# Mutating a nanobody against a bacterial GspG domain protein

The target is a bacterial protein annotated as containing a type II secretion system GspG C-terminal domain. Its binding site combines a short strand, neighbouring loops and the edges of helices. The binder is a 121-residue nanobody, numbered sequentially along its chain.

Target sequence: MKKFIIIFLIVLSFVSCSRKTKETYTKTVPNLPKKAKVLSDLVKLRTSLNSYKIQHNDSLPSSLSDFKLELYYKTDEYFVENGTVKSKHFPSL

Starting nanobody: QVQLVESGGGLVQAGGSLRLSCAASGFTGILDWMRWYRQAPGKEREWVAAIRARDGETYYADSVKGRFTISRDNAKNTVYLQMNSLKPEDTAVYYCNVIIRHPGELDEVYWGQGTQVTVSA

Co-folded model of the target and the binder:
């Protein structure tokens, strides 16, 4: 019984550390509203690109606008590099 | 053929300054972004600064804000990185990078060969 309590406390501490890590990274980027919108767009674009590559023998689409996605920003704010989608404004994402 | 030529690297003491240049030539399409990246030994390449060609808007990594300034000479298709208050942790190979837009197509991305910056204590 005492060993289960210790394991339970370790799991809670890990979740707390994970939240602090996310919160710390978020606080160091002053453009949170723009960055959050870009990240939402990137998830959609990366998902669509990965699906396209699977269906087309790793080839790339003619353009990102071919996906016809509802994005916060226009597709010309994004580009493909090394088989994934990146943001021109936030290239580290 | 697209060519990116970096220059201006060297050895400098901590607190000193360097100015990097990168001249882009041989491209077709629209020069959209010019950017600086760096790679220290044993580390991944990281983004440093960017300038958007159409309006000159500038963006910086947090580690260099207030110390580095990116600028562009439109007539020469040349991007500059003015590096002030240099620290030993700024020691890296610095790479120029450009994004070239083609309407209705995927953008093209080109990299320079890099220039060494060494900051001694």
């Amino acid at each position: 019984m005492k060993k289960f309590i210790i394991i339970f406390l370790i799991v809670l501490s890990f979740v707390s550390c994970s939240r602090k890590t996310k919160e710390t990274y978020t606080k160091t980027v002053p453009n949170l509203p723009k960055k959050a919108k870009v990240l939402s767009d990137l998830v959609k674009l990366r998902t669509s690109l990965n699906s396209y590559k699977i269906q087309h023998n790793d080839s790339l689409p003619s353009s990102l606008s071919d996906f016809k996605l509802e994005l916060y920003y226009k597709t010309d704010e994004y580009f493909v590099e090394n088989g994934t989608v990146k943001s021109k404004h936030f290239p580290s994402l | 053929q697209v060519q990116l030529v970096e220059s201006g690297g060297g050895l400098v003491q901590a607190g000193g300054s360097l100015r990097l240049s990168c001249a882009a030539s041989g491209f077709t399409g629209i020069l959209d972004w010019m950017r600086w990246y760096r790679q220290a030994p044993g580390k991944e390449r990281e983004w440093v600064a960017a300038i958007r060609a159409r309006d000159g808007e500038t963006y910086y990594a947090d580690s260099v804000k207030g110390r580095f300034t990116i600028s562009r000479d439109n007539a020469k298709n040349t991007v500059y990185l003015q590096m002030n208050s240099l620290k030993p942790e700024d020691t890296a190979v610095y790479y120029c990078n450009v994004i070239i837009r083609h309407p209705g197509e995927l953008d093209e991305v080109y990299w320079g060969q890099g220039t060494q910056v060494t900051v001694s204590a």

At the outset, the nanobody's CDR3 lay across the target's Leu60–Ser63 loop and Phe79 on the strand. Residues from all three CDRs and the framework gathered around the target's Lys88–Pro91 loop.

Every structure and outcome here is a model's prediction, with no experiment behind it. Each variant was compared with the parent sequence, meaning the best design up to that point.

## Valine in place of Asp107

With valine in place of Asp107, the binder was predicted to engage the target far more weakly. This CDR3 aspartate had rested against target Phe79 and formed a salt bridge with target Lys88. Valine cannot pair with that charge, which may be why no reliable pose emerged.

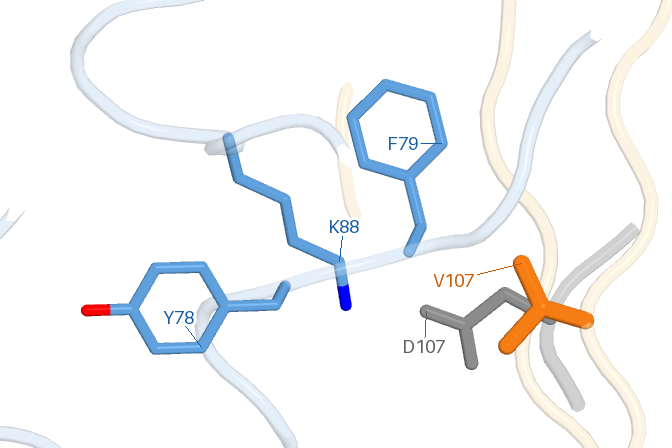
Valine in place of Asp107, overlaid on the parent pose near target Tyr78, Phe79 and Lys88, with the old side chain gray, the new one orange and target residues blue. Here and below, any dashes link polar atoms that lie close in one sampled model; only those that persist from model to model count as bonds in the text.

## Isoleucine in place of Leu106

The computed outcome of isoleucine in place of Leu106 was a large loss. In CDR3, leucine had nestled against target Leu60, Ser62 and Ser63, with a backbone-to-backbone hydrogen bond to Ser62. The variant could not be placed with confidence. Isoleucine is just as greasy but branches nearer the backbone, so shape probably mattered.

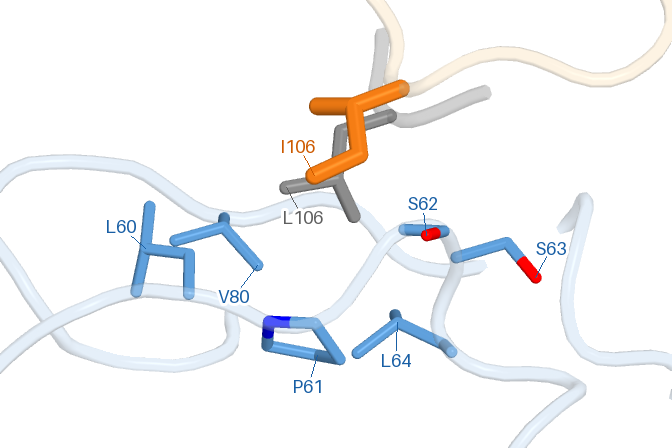
Isoleucine in place of Leu106, overlaid on the parent pose beside target Leu60 to Leu64 and Val80.

## Aspartate in place of Glu57, arginine in place of Glu105

The binder bearing aspartate in place of Glu57 and arginine in place of Glu105 was predicted to bind more tightly, and became the parent sequence. Neither residue at CDR2 position 57 held a steady contact. In CDR3, Glu105 had grazed target Ser62 and Ser63, and arginine grazed only Ser62. These contacts do not explain the gain, and neither mutation can be credited alone.

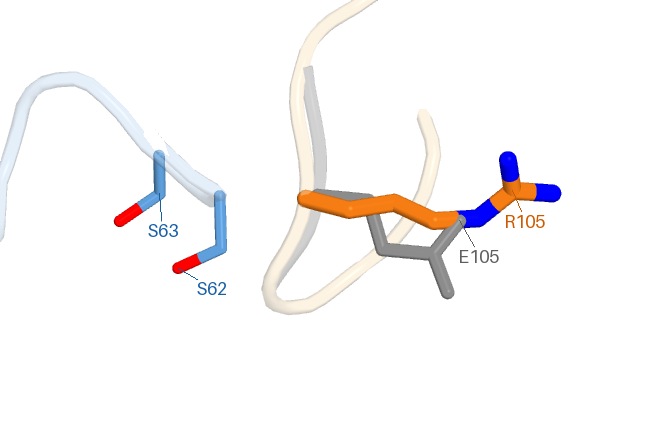
Arginine in place of Glu105, with target Ser62 and Ser63.

## Leucine in place of Asp107

If the binder took on leucine in place of Asp107, its engagement was expected to be severely impaired. No trustworthy pose was found. Leucine might have suited the ring of target Phe79, but like valine it gave up the salt bridge to target Lys88, pointing again to charge.

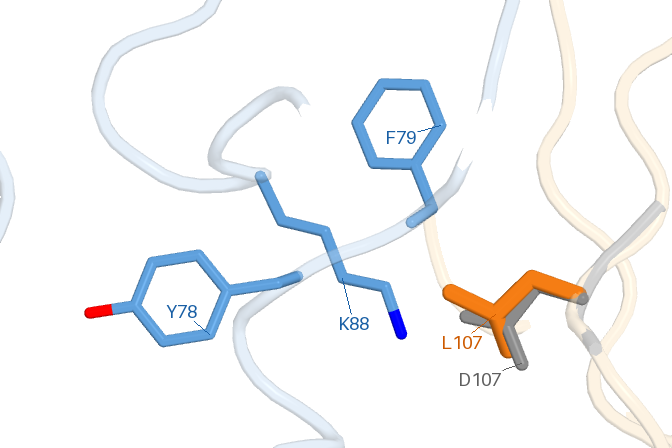
Leucine in place of Asp107, overlaid on the parent pose near target Tyr78, Phe79 and Lys88.

## Leucine in place of Trp33, tyrosine in place of Ile99

Leucine in place of Trp33, together with tyrosine in place of Ile99, brought a steep predicted loss and left the pose uncertain. Trp33 in CDR1 had lain against target Lys88 and His89, and Ile99 in CDR3 against target Phe79 and Lys88. Shrinking the first could have left a gap, and enlarging the second could have caused crowding.

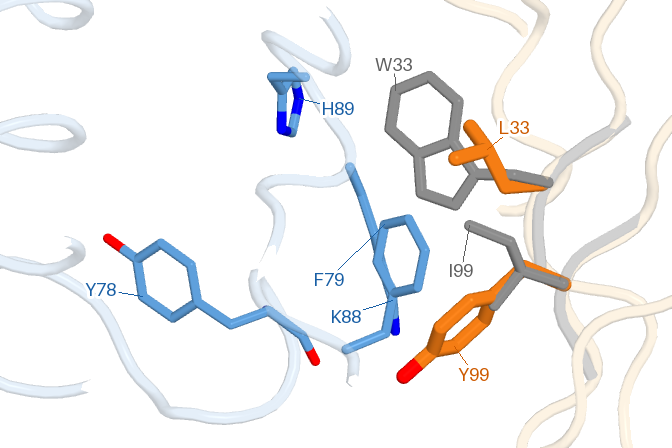
Leucine in place of Trp33 and tyrosine in place of Ile99, overlaid on the parent pose near target Tyr78, Phe79, Lys88 and His89.

## Phenylalanine in place of Gly104, leucine in place of Asp107

The binder carrying phenylalanine in place of Gly104 and leucine in place of Asp107 was modelled as binding far less tightly, with no dependable pose. Gly104 in CDR3 had only skimmed target Ser62 and Ser63. Leu107, which removed the salt bridge to target Lys88, had already been as damaging alone, so this revealed little about the phenylalanine.

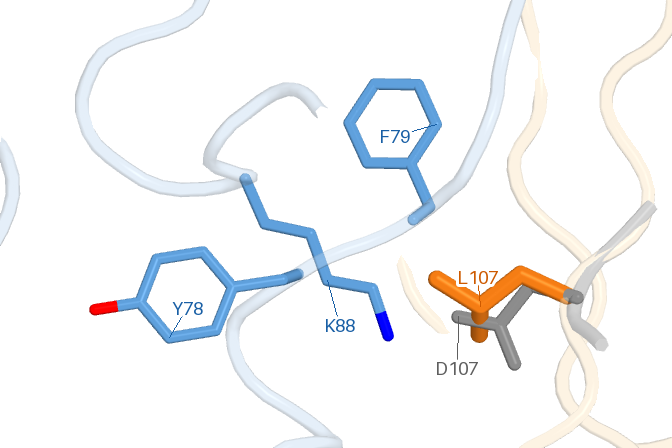
Leucine in place of Asp107, from the double variant, overlaid on the parent pose near target Tyr78, Phe79 and Lys88.

## Proline in place of Leu106

With proline in place of Leu106, engagement was predicted to be badly impaired, and the model could not settle on a pose. In this parent, leucine touched target Leu60, Ser62, Ser63, Leu64 and Val80. Proline has less reach, lacks an amide hydrogen and restricts the backbone, so it plausibly upset both the packing and the backbone bond to target Ser62.

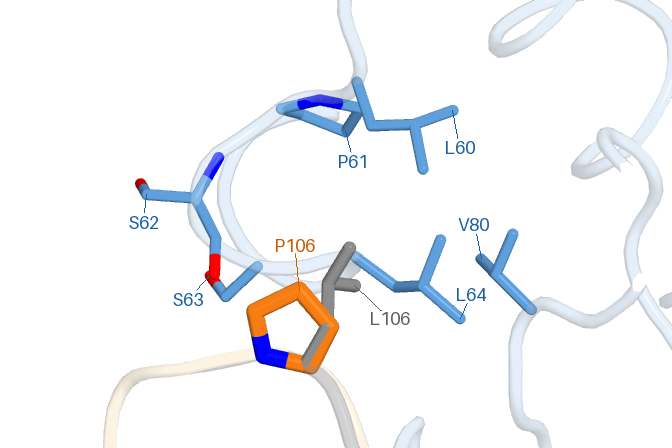
Proline in place of Leu106, overlaid on the parent pose beside target Leu60 to Leu64 and Val80.

## Leucine in place of Tyr59

The predicted outcome of leucine in place of Tyr59 was a large improvement, and the mutation was carried forward. The CDR2 tyrosine had both leaned on and hydrogen-bonded to target His89, whereas leucine kept only the packing. Meanwhile, binder Asp57 gained a hydrogen bond to His89 and binder Arg52 lost one. The smaller side chain may have let CDR2 settle more comfortably around the histidine.

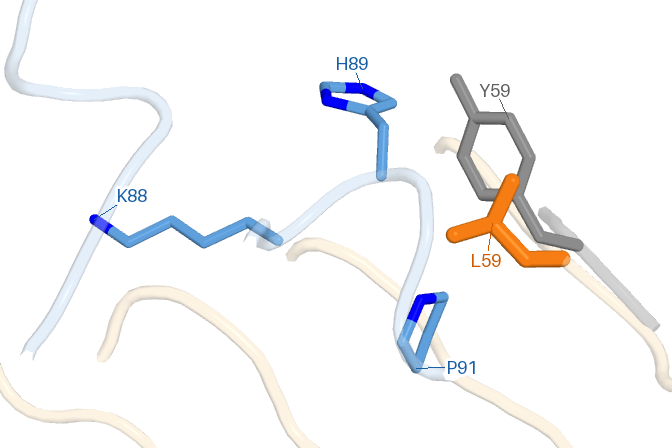
Leucine in place of Tyr59, with target Lys88, His89 and Pro91.

## Lysine in place of Arg105

The binder bearing lysine in place of Arg105 was expected to bind about as tightly as the parent sequence, which was retained. Both side chains are long and positive, and both merely brushed target Ser62.

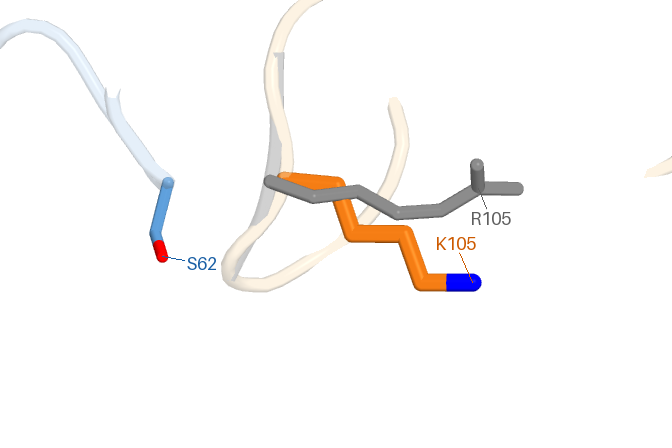
Lysine in place of Arg105, with target Ser62.

## Tyrosine in place of Arg35

When the binder took on tyrosine in place of Arg35, its predicted engagement was enhanced, and this variant became the parent sequence. The CDR1 arginine had made only glancing contact with target Phe79 and Glu81. Tyrosine sat against target Lys88 and Pro91 and hydrogen-bonded to the Lys88 backbone, so its ring and hydroxyl both appeared useful. Binder Leu59 also reached target Phe90, while binder Asp107 lost touch with target Phe79.

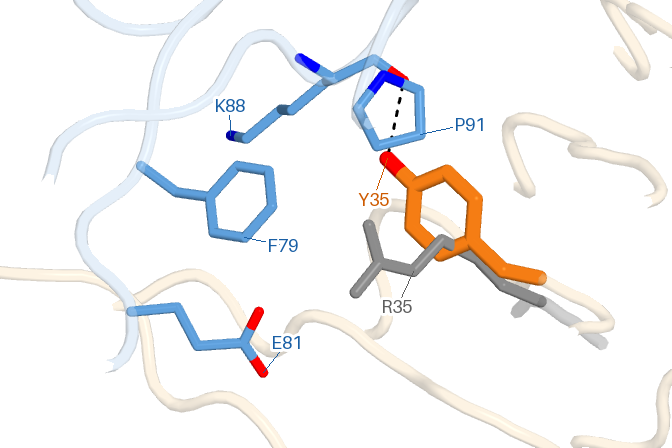
Tyrosine in place of Arg35, with target Phe79, Glu81, Lys88 and Pro91.

## Isoleucine in place of Arg101

The modelled result of isoleucine in place of Arg101 was a large loss. This CDR3 arginine sat near the like charge of target Lys88, so removing it might have seemed helpful. But isoleucine found no steady contact and the pose shifted. Binder Tyr35 lost its packing on target Lys88, Asp57 its bond to target His89, and Leu59 its contact with target Phe90. Arginine may have supported the loop's shape, though its target contacts did not show this.

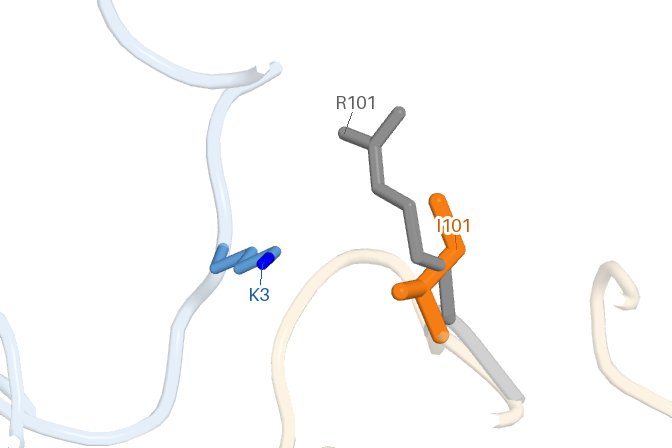
Isoleucine in place of Arg101, with the old binder overlaid on the new pose and target Lys3 drawn.

## Glutamate in place of Asp57, threonine in place of Arg105

The binder with glutamate in place of Asp57 and threonine in place of Arg105 was predicted to bind far less tightly, and yielded no convincing pose. Asp57 had hydrogen-bonded to target His89, while Arg105 just skimmed target Ser62. This reversed one of the earlier paired mutations and replaced the other, so their effects could not be separated.

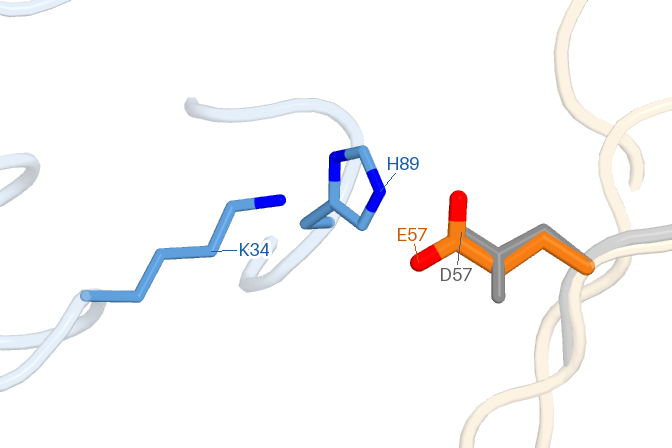
Glutamate in place of Asp57, overlaid on the parent pose near target Lys34 and His89.

## Isoleucine in place of Tyr35, methionine in place of Leu106

Given isoleucine in place of Tyr35 and methionine in place of Leu106, the binder was expected to lose much of its grip. Its position on the target became uncertain. Isoleucine lacks the hydroxyl that could reach the target Lys88 backbone, and flexible methionine may have fitted less snugly than leucine between the target's Leu60 loop and Val80. Either could have been responsible.

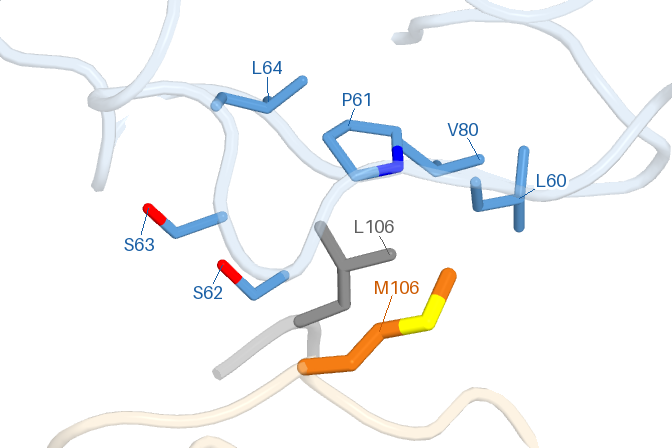
Methionine in place of Leu106, overlaid on the parent pose beside target Leu60 to Leu64 and Val80.

## Tyrosine in place of Trp33, arginine in place of Tyr35

The computed effect of tyrosine in place of Trp33 and arginine in place of Tyr35 was a large loss. Tyr33 kept tryptophan's contact with target Lys88 but not with His89. Arg35 gave up the backbone hydrogen bond and only grazed target Phe79 and Pro91. Binder Asp57 also lost its bond to target His89. New packing by binder Asp32 on target Lys88 and binder Asp107 on target Phe79 apparently did not compensate.

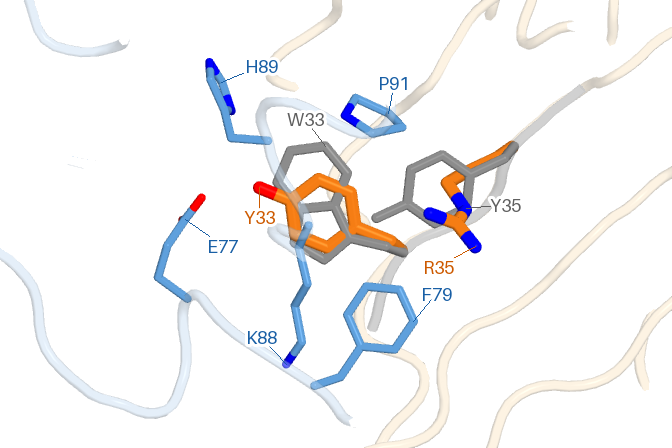
Tyrosine in place of Trp33 and arginine in place of Tyr35, with target Glu77, Phe79, Lys88, His89 and Pro91.

## Valine in place of Glu108

The binder bearing valine in place of Glu108 was predicted to bind about as well as the parent sequence, and the mutation was not kept. Unlike neighbouring Asp107, this CDR3 position had no steady target contact, before or after. Binder Leu59 slipped off target Phe90 at no evident cost.

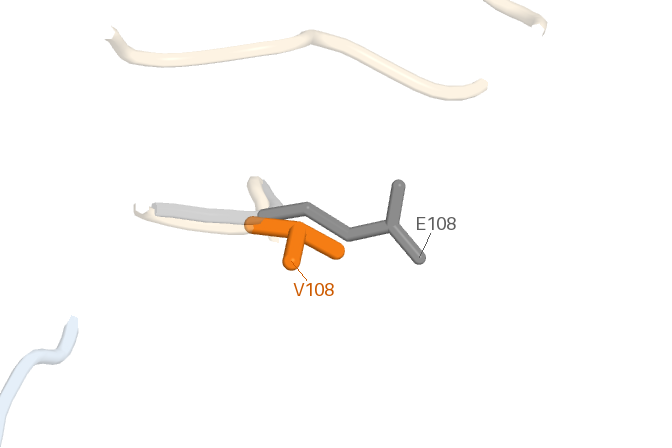
Valine in place of Glu108, with no target residue close enough to draw.

## Histidine in place of Asp57

With histidine in place of Asp57, engagement was expected to be preserved, and the parent sequence stayed. The hydrogen bond to target His89 gave way to a faint contact, and binder Leu59 again left target Phe90. Neither interaction therefore seemed essential.

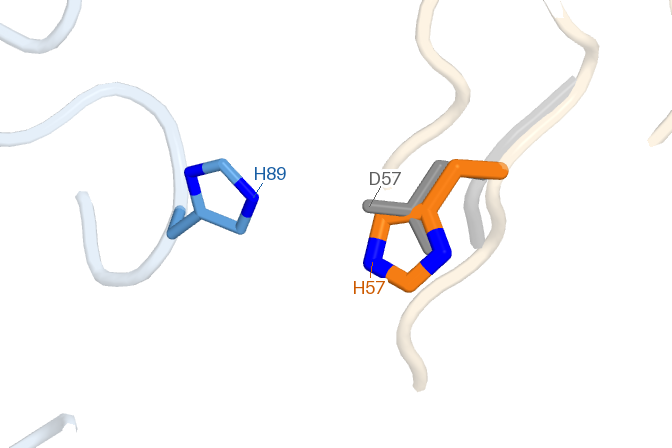
Histidine in place of Asp57, with target His89.

## Arginine in place of Gly104

The predicted outcome of arginine in place of Gly104 was essentially no change, so glycine remained. Glycine had brushed target Ser62, and arginine made no lasting contact, probably because it pointed into solvent.

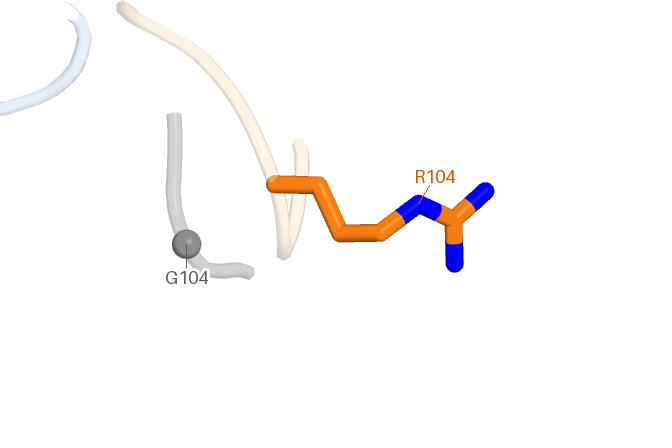
Arginine in place of Gly104, with no target residue close enough to draw.

## Methionine in place of Ala53

The binder bearing methionine in place of Ala53 was modelled as binding about as tightly as the parent sequence, which was kept. Neither side chain at this CDR2 position steadily touched the target, and the loss of binder Leu59's contact with target Phe90 again made little difference.

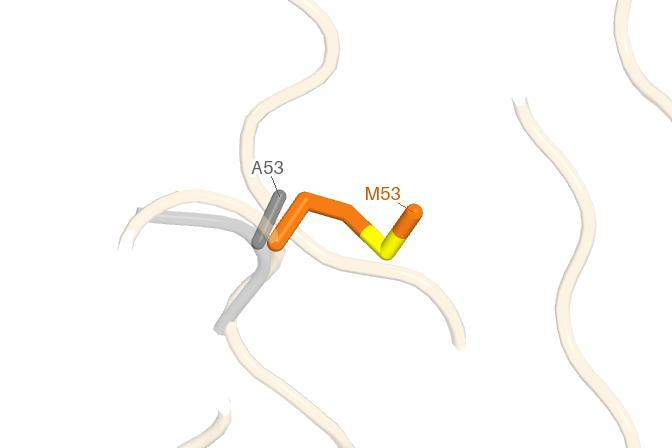
Methionine in place of Ala53, with no target residue close enough to draw.

## What this target wants from a binder

The best design had tyrosine in place of Arg35, aspartate in place of Glu57, leucine in place of Tyr59 and arginine in place of Glu105. It was predicted to bind far better than the starting nanobody, with a confidently modelled interface.

Final nanobody: QVQLVESGGGLVQAGGSLRLSCAASGFTGILDWMYWYRQAPGKEREWVAAIRARDGDTLYADSVKGRFTISRDNAKNTVYLQMNSLKPEDTAVYYCNVIIRHPGRLDEVYWGQGTQVTVSA

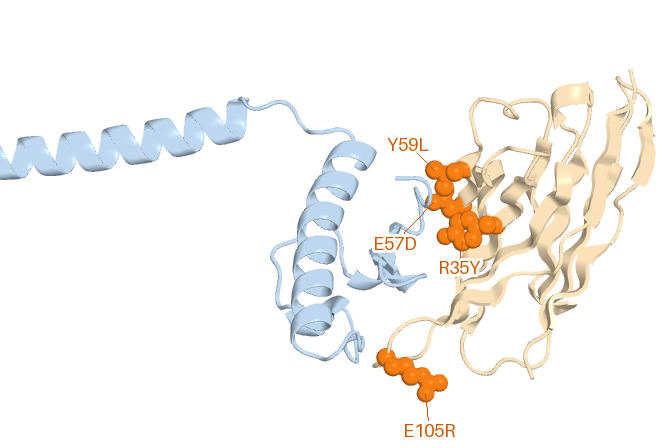
The final complex, with the target pale blue, the binder pale orange and side chains that differ from the start as orange spheres.

The predictions favor surrounding target Lys88 with acids and rings: binder Asp32 and Asp107 supplied salt bridges, Trp33 supplied packing, and Tyr35 added packing and a hydrogen bond to the backbone. Beside target His89, they favor leucine over tyrosine at binder position 59. At the target's Leu60–Ser63 loop, they favor binder Leu106, with its particular shape and its backbone bond to target Ser62.

Binder Ile99 and Val109 covered target Phe79, framework Trp47 met target Pro91, and framework Trp111 hydrogen-bonded to target Glu81. None of these was mutated alone, so their preferences remain open.

The predictions argue against hydrophobic replacements for binder Asp107, reshaping Leu106, or removing Arg101 merely because it lies near a like charge. Shrinking Trp33 also looks risky, though it was only tried in pairs. Single mutations at binder positions 53, 104 and 108, which had little or no target contact, were tolerated but brought no predicted gain.